The target was a DUF6881 domain-containing protein from Pseudomonadota, or possibly one domain of it: MRYIDVEWKHDFNYEPTRLVSEIGPDGYEIRKLEFFPDGLVGFAFESIESLNTRLGIDMVPSLEEINSQEEFQGKSTSKEQFELLWHKHVPSSS

The starting design was a 69-residue minibinder: SEEKIAREILYEAAGLDPWFGMFVLKPVLEAYLEKGEAEEEISKQPPKIREIAEEYLEKFKEKIKEYNN

In silico complex, binder last:
Amino acid sequence: MRYIDVEWKHDFNYEPTRLVSEIGPDGYEIRKLEFFPDGLVGFAFESIESLNTRLGIDMVPSLEEINSQEEFQGKSTSKEQFELLWHKHVPSSS
Amino acid sequence: SEEKIAREILYEAAGLDPWFGMFVLKPVLEAYLEKGEAEEEISKQPPKIREIAEEYLEKFKEKIKEYNN
């Protein structure tokens, strides 16, 4: 499992400016948070989506690839930090 | 301009999938603008992703035709 936290710099109002991903051993996103300019947070997990946030269709690029583009600034994070963000922003269902 | 058209298509695709849009399609459209084809860039991708990239490239070509007419 890998966890990344990526800033995306752009001028669009309807695109996220921060993406936080849980990435499985196969390189695909398992869970995702997207932070939008208006302060809303989208999430995706399996077939569950909110605010048009959805899991990527392709393998997630390495941080080296992500950081090679000036629009992006990505860093590794931890499962613990991801879980804190997830539980803060994603409604719990029992 | 053709660059403006490319940017609009890129951010449309990136809005649906930022990884695909900015890390697959962007090199494809840049290659097409520079040298008129993008076979190398597309051939690097898995078949399903190649098909999607080709669809966006055809959309770009159609918009360029409309712009230049």
């Amino acid at each position: 499992m890998r966890y990344i936290d990526v800033e995306w710099k752009h001028d669009f109002n309807y695109e996220p400016t921060r993406l936080v991903s849980e990435i499985g051993p196969d390189g695909y996103e398992i869970r995702k948070l997207e932070f939008f300019p208006d302060g809303l947070v989208g999430f995706a997990f399996e077939s569950i989506e909110s605010l048009n946030t959805r899991l990527g269709i392709d393998m997630v690029p390495s941080l080296e690839e992500i950081n090679s583009q000036e629009e992006f600034q990505g860093k590794s994070t931890s499962k613990e930090q991801f879980e804190l963000l997830w539980h803060k922003h994603v409604p719990s269902s029992s | 301009s053709e660059e403006k058209i490319a940017r609009e298509i890129l951010y449309e695709a990136a809005g649906l999938d930022p990884w695909f849009g900015m890390f697959v399609l962007k090199p494809v459209l840049e290659a097409y603008l520079e040298k008129g084809e993008a076979e190398e860039e597309i051939s690097k991708q898995p078949p399903k992703i190649r098909e999607i990239a080709e669809e966006y490239l055809e959309k770009f070509k159609e918009k360029i035709k409309e712009y230049n007419n």

The site centred on a hydrophobic patch formed by the target's Val6, Trp8, Leu19, Pro61, Ile66 and Phe72, flanked by loops bearing acidic residues. The binder approached it mainly through its first two helices. All structures and binding effects described here were computed, and none was measured.

## Positions 14, 17 and 24

Together, Ala14→Leu, Asp17→Tyr and Val24→Pro left the binder with far weaker predicted binding than the starting design. No reliable complex emerged. Ala14 had rested against the target's Trp8, and Asp17 had hydrogen-bonded to the backbone of target Ile57. Larger residues may have crowded these places, while proline could have distorted helix 2.

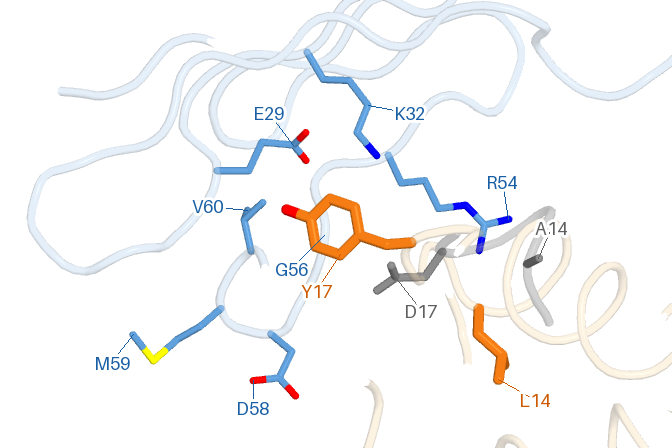
Asp17→Tyr and Ala14→Leu near target Arg54, Gly56 and Asp58, with old side chains gray, new ones orange and target residues blue. Each close-up shows one of several predicted models, with close polar atoms joined by dashes; some don't hold up in repeat predictions, and the text doesn't count them.

## Positions 22, 23 and 45

Predicted binding after Met22→His, Phe23→Leu and Gln45→Tyr was reduced. The binder could not be placed with confidence. Met22 had covered the target's Trp8 and Phe72, and Phe23 its Pro61, Ile66 and Phe72, so polar histidine and smaller leucine may have fitted this surface poorly.

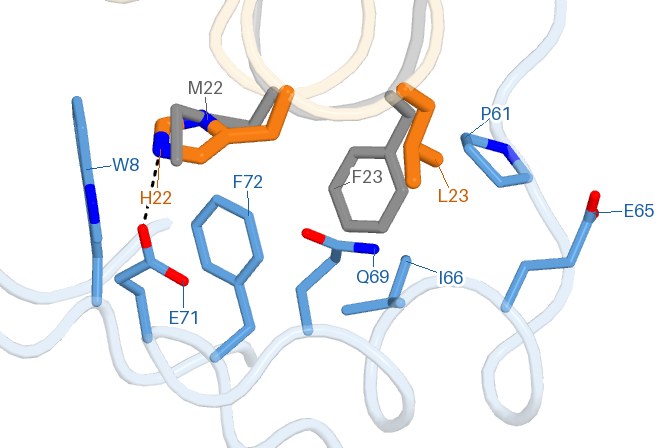
Phe23→Leu and Met22→His with target Trp8, Pro61, Ile66 and Phe72.

## Positions 14, 19 and 49

The variant carrying Ala14→Trp, Trp19→Met and Ile49→Arg was predicted to bind far worse. Its position on the target was uncertain. Trp19 had filled the hydrophobic patch while hydrogen-bonding to target Glu29, a combination methionine cannot reproduce. Added bulk at 14, or charge where Ile49 had met target Ile57, may also have contributed.

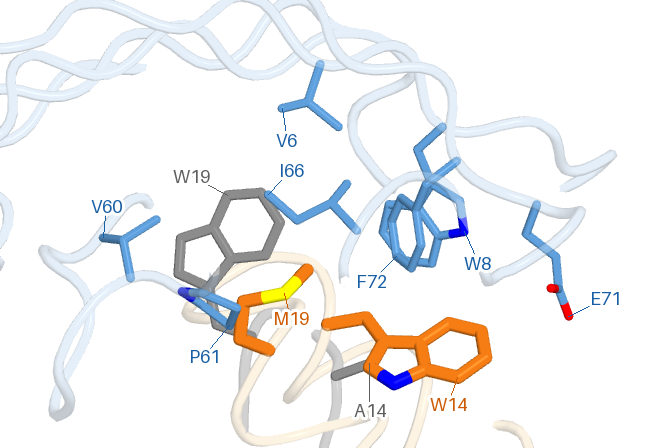
Trp19→Met and Ala14→Trp with target Val6, Trp8, Val60 and Ile66.

## Positions 15, 43 and 46

With Gly15→Phe, Ser43→Lys and Pro46→Asn, the binder was expected to hold the target more tightly. Where glycine had only grazed target Glu15, Phe15 formed a backbone hydrogen bond to it and leaned against target Asn52. Asn46 gained a hydrogen bond to target Asp58, while Lys43 made no lasting contact. Either added interaction could have helped, and this became the best design so far.

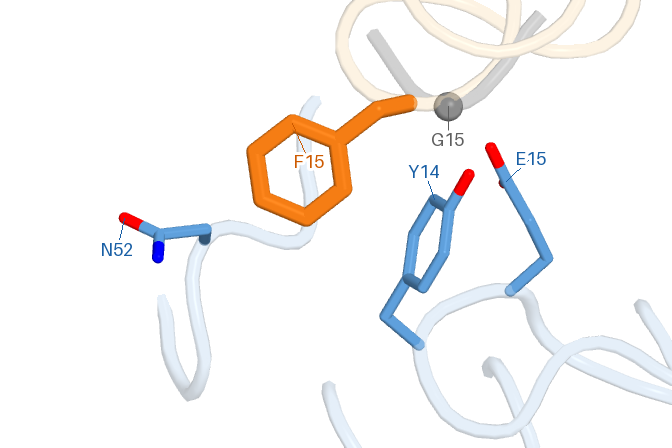
Gly15→Phe with target Tyr14, Glu15 and Asn52.

## Positions 26, 31 and 37

Modelled binding after Lys26→Arg, Ala31→Thr and Glu37→Asp was essentially unchanged. Arg26 kept lysine's salt bridge to target Glu71 and added a hydrogen bond to target Gln69, without evident net benefit. The other two positions lay off the interface, and none of the substitutions was retained.

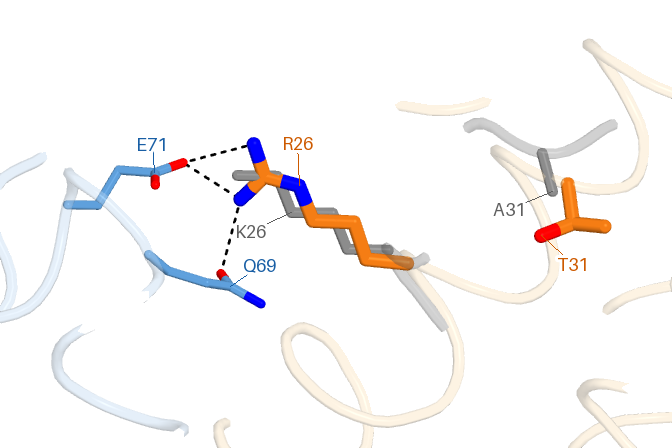
Lys26→Arg and Ala31→Thr, with target Gln69 and Glu71.

## Positions 14, 15 and 46

The Ala14→Gly, Phe15→Arg and Asn46→Pro variant bound worse in the prediction. Arg15 formed salt bridges with the target's Glu15 and Glu34, but Gly14 lost touch with its Trp8 and Pro46 gave up the bond to its Asp58. The binder's Trp19 also lost its bond to target Glu29. The new charge pairs apparently did not compensate.

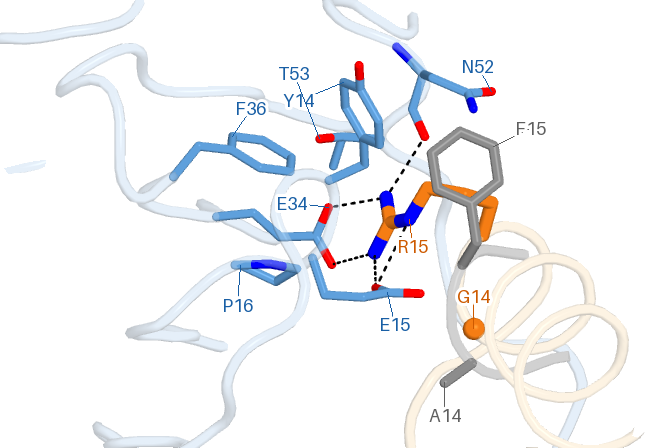
Phe15→Arg and Ala14→Gly with target Glu15, Glu34 and Asn52.

## Positions 11, 16 and 18

Combining Tyr11→Phe, Leu16→Ile and Pro18→Glu left the binder with weaker expected binding. Phe11 no longer reached target Trp8, and position 16 remained marginal. Glu18 kept proline's contacts and paired with target Lys32, but sat close to the target's Glu15 and Glu34, where repulsion may have outweighed that gain.

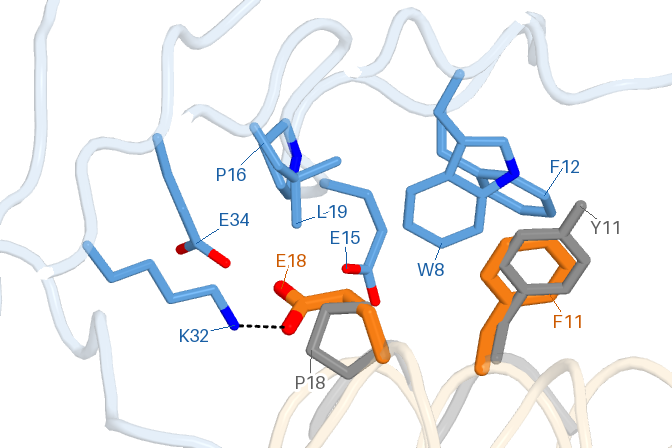
Pro18→Glu and Tyr11→Phe with target Trp8, Glu15, Lys32 and Glu34.

## Positions 7, 23 and 52

Computed binding after Arg7→Leu, Phe23→Leu and Ile52→Val was reduced. Leu23 fell short of the target's Ile66 and Phe72, Leu7 left its Phe12, and Val52 withdrew from its Ile57. Hydrogen bonds from the binder's Trp19 and Met22 also disappeared. Both designs containing Leu23 had thus fared worse, suggesting that the larger aromatic ring mattered.

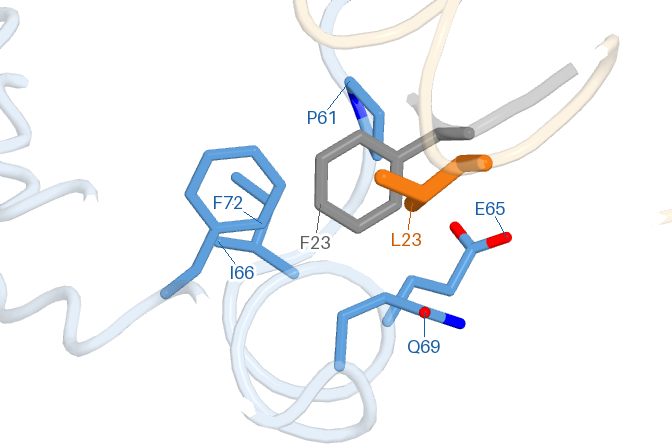
Phe23→Leu with target Pro61, Glu65, Ile66, Gln69 and Phe72.

## Positions 26, 45 and 52

The variant with Lys26→Arg, Gln45→Tyr and Ile52→Leu was predicted to bind better, and became the best design so far. Arg26 again bridged the target's Gln69 and Glu71, while Tyr45 and Leu52 remained peripheral. The binder's Phe15 gained a backbone hydrogen bond to target Arg54. Since Arg26 had appeared earlier without benefit, the gain could not be assigned to it alone.

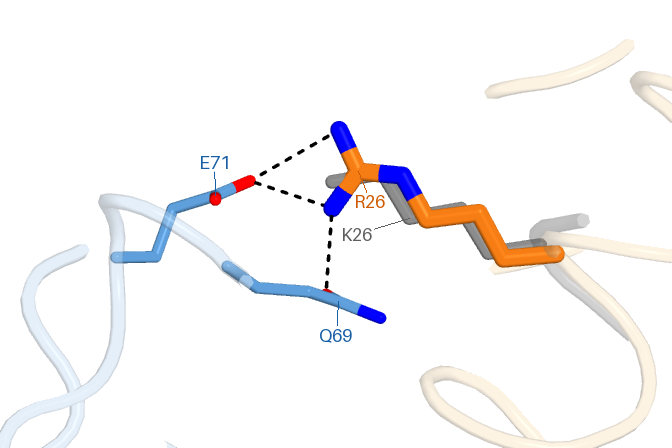
Lys26→Arg with target Gln69 and Glu71.

## Positions 14, 23 and 45

Together, Ala14→Glu, Phe23→His and Tyr45→Lys left the binder holding the target far less tightly in the model. No dependable binding arrangement was found. Glu14 would have brought negative charge near target Glu15, and His23 a polar ring into the hydrophobic patch. Tyr45 had only brushed target Asp58.

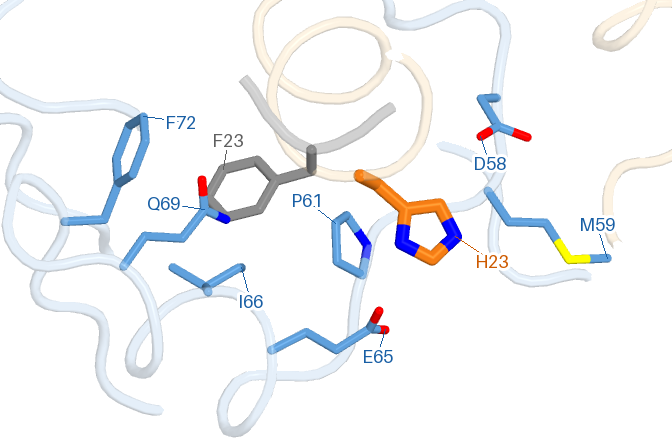
Phe23→His with target Pro61, Ile66 and Phe72.

## Positions 10, 37 and 69

Predicted binding after Leu10→Ala, Glu37→Asp and Asn69→Gln was improved, giving a new best design so far. None of these positions contacted the target steadily, before or after. However, the binder's Arg7 exchanged target Phe12 for a salt bridge with target Glu71, and its Tyr11 gained hydrogen bonds to the target's Trp8 and Glu71. The smaller Ala10 may have let these neighbours rearrange, although it was not tested alone.

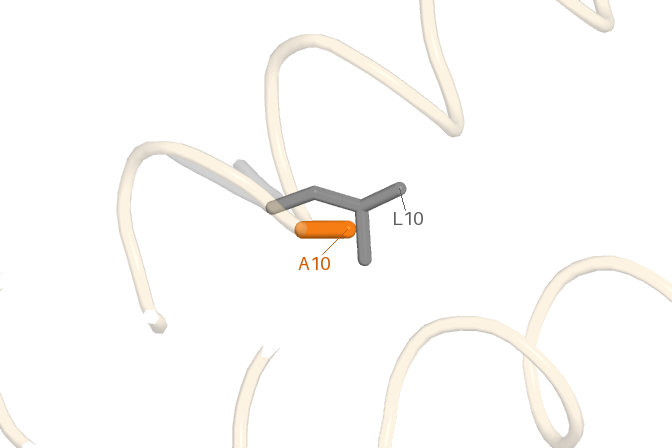
Leu10→Ala, with no target residue near enough to be drawn.

## Positions 35, 48 and 54

The Lys35→Asn, Lys48→Glu and Glu54→Lys variant was expected to bind about equally well. All three positions stayed clear of the target, which probably explained why even charge reversals were tolerated. The substitutions were not carried forward.

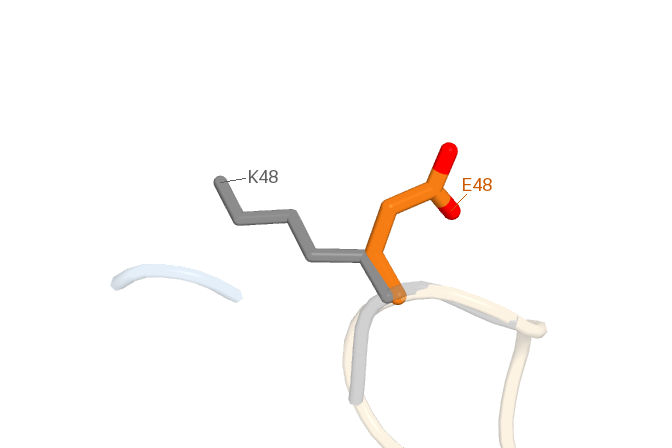
Lys48→Glu, which has no target residue close enough to show.

## Positions 11, 17 and 26

Introducing Tyr11→Ala, Asp17→Trp and Arg26→Lys left the binder with much weaker modelled binding. Ala11 kept only target Phe12, losing tyrosine's hydrogen bonds. Trp17 touched target Ile57 without bonding to its backbone, and Lys26 no longer bonded to target Gln69. The binder's Ala14 and Pro18 also parted from target Trp8, suggesting a wider loosening.

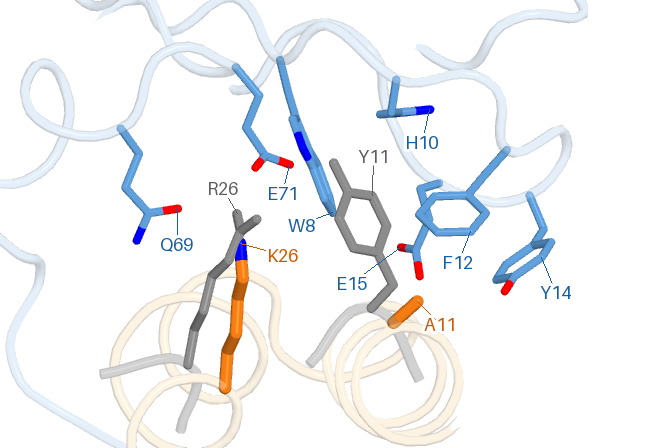
Tyr11→Ala and Arg26→Lys with target Trp8, Phe12, Gln69 and Glu71.

## Positions 17, 19 and 22

Computed binding after Asp17→Ser, Trp19→His and Met22→Ile was greatly reduced, and the complex could not be modelled reliably. Histidine was probably too small and polar to span the target's Ile4, Val6, Leu19 and Ile66 as tryptophan had. Shorter serine and branched isoleucine may also have missed their predecessors' contacts.

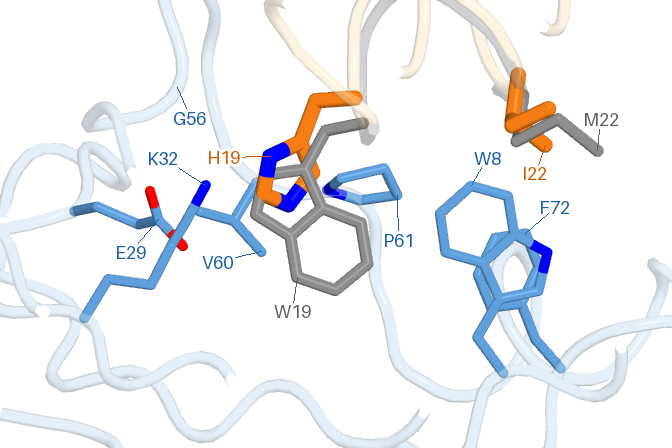
Trp19→His and Met22→Ile with target Trp8, Glu29, Val60 and Phe72.

## Positions 20, 45 and 49

The variant bearing Phe20→Val, Tyr45→His and Ile49→Met was predicted to bind worse. Val20 and Met49 still met target Ile57, while His45 drifted from target Asp58, to which the binder's Asn46 now bonded. Elsewhere, the binder's Phe15 lost target Arg54 and its Trp19 lost target Ile4. These modest shifts did not clearly explain the decline.

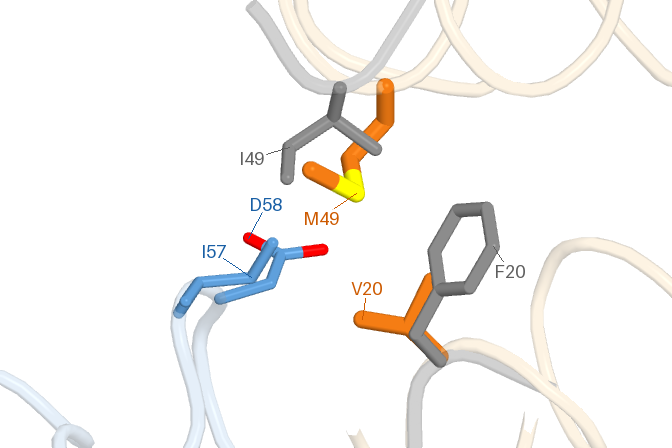
Ile49→Met and Phe20→Val with target Ile57 and Asp58.

## Positions 15, 22 and 46

With Phe15→Tyr, Met22→Glu and Asn46→Asp, the binder was expected to hold the target far less tightly. Tyr15 kept its backbone bonds but left target Asn52, and the binder's Tyr11 lost its hydrogen bonds. Glu22 preserved methionine's contacts, yet placed a charge against the target's Trp8 and Phe72, while Asp46 approached its Asp58. Charge burial and repulsion were both plausible costs.

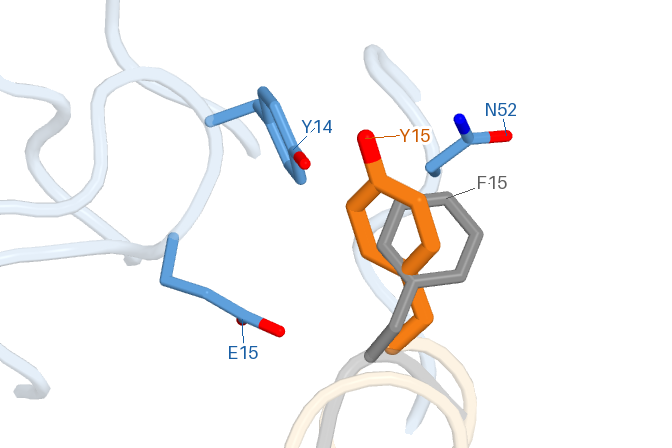
Phe15→Tyr with target Tyr14, Glu15 and Asn52.

## The resulting design

The best design overall combined Leu10→Ala, Gly15→Phe, Lys26→Arg, Glu37→Asp, Ser43→Lys, Gln45→Tyr, Pro46→Asn, Ile52→Leu and Asn69→Gln. It was predicted to bind far better than the starting design, through a confidently modelled interface.

Its sequence was: SEEKIAREIAYEAAFLDPWFGMFVLRPVLEAYLEKGDAEEEIKKYNPKIRELAEEYLEKFKEKIKEYNQ

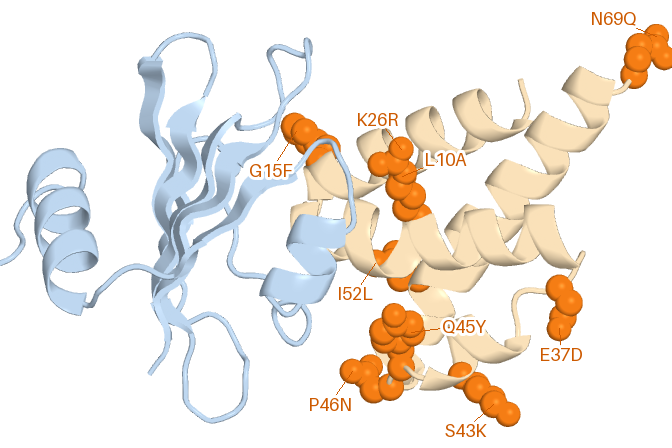
The final complex, with the target pale blue, the binder pale orange and side chains differing from the start as orange spheres.

Although no substitution was tested alone, the predictions favoured a hydrophobic core on the binder's second helix: Pro18 and Met22 against target Trp8, and large aromatics, Trp19 and Phe23, across the patch around target Pro61 and Ile66. Around this core, they favoured small Ala14, aromatic Phe15, Asp17 bonding to the backbone of target Ile57, and hydrophobic Phe20 and Ile49 beside that residue. The binder's Arg7, Tyr11 and Arg26 supplied positive charge and hydrogen bonds around target Glu71.

The predictions disfavoured smaller or more polar side chains at binder positions 19, 22 and 23, bulk at 14 and 17, and acidic residues at 14, 18 and 46, near the target's own carboxylates.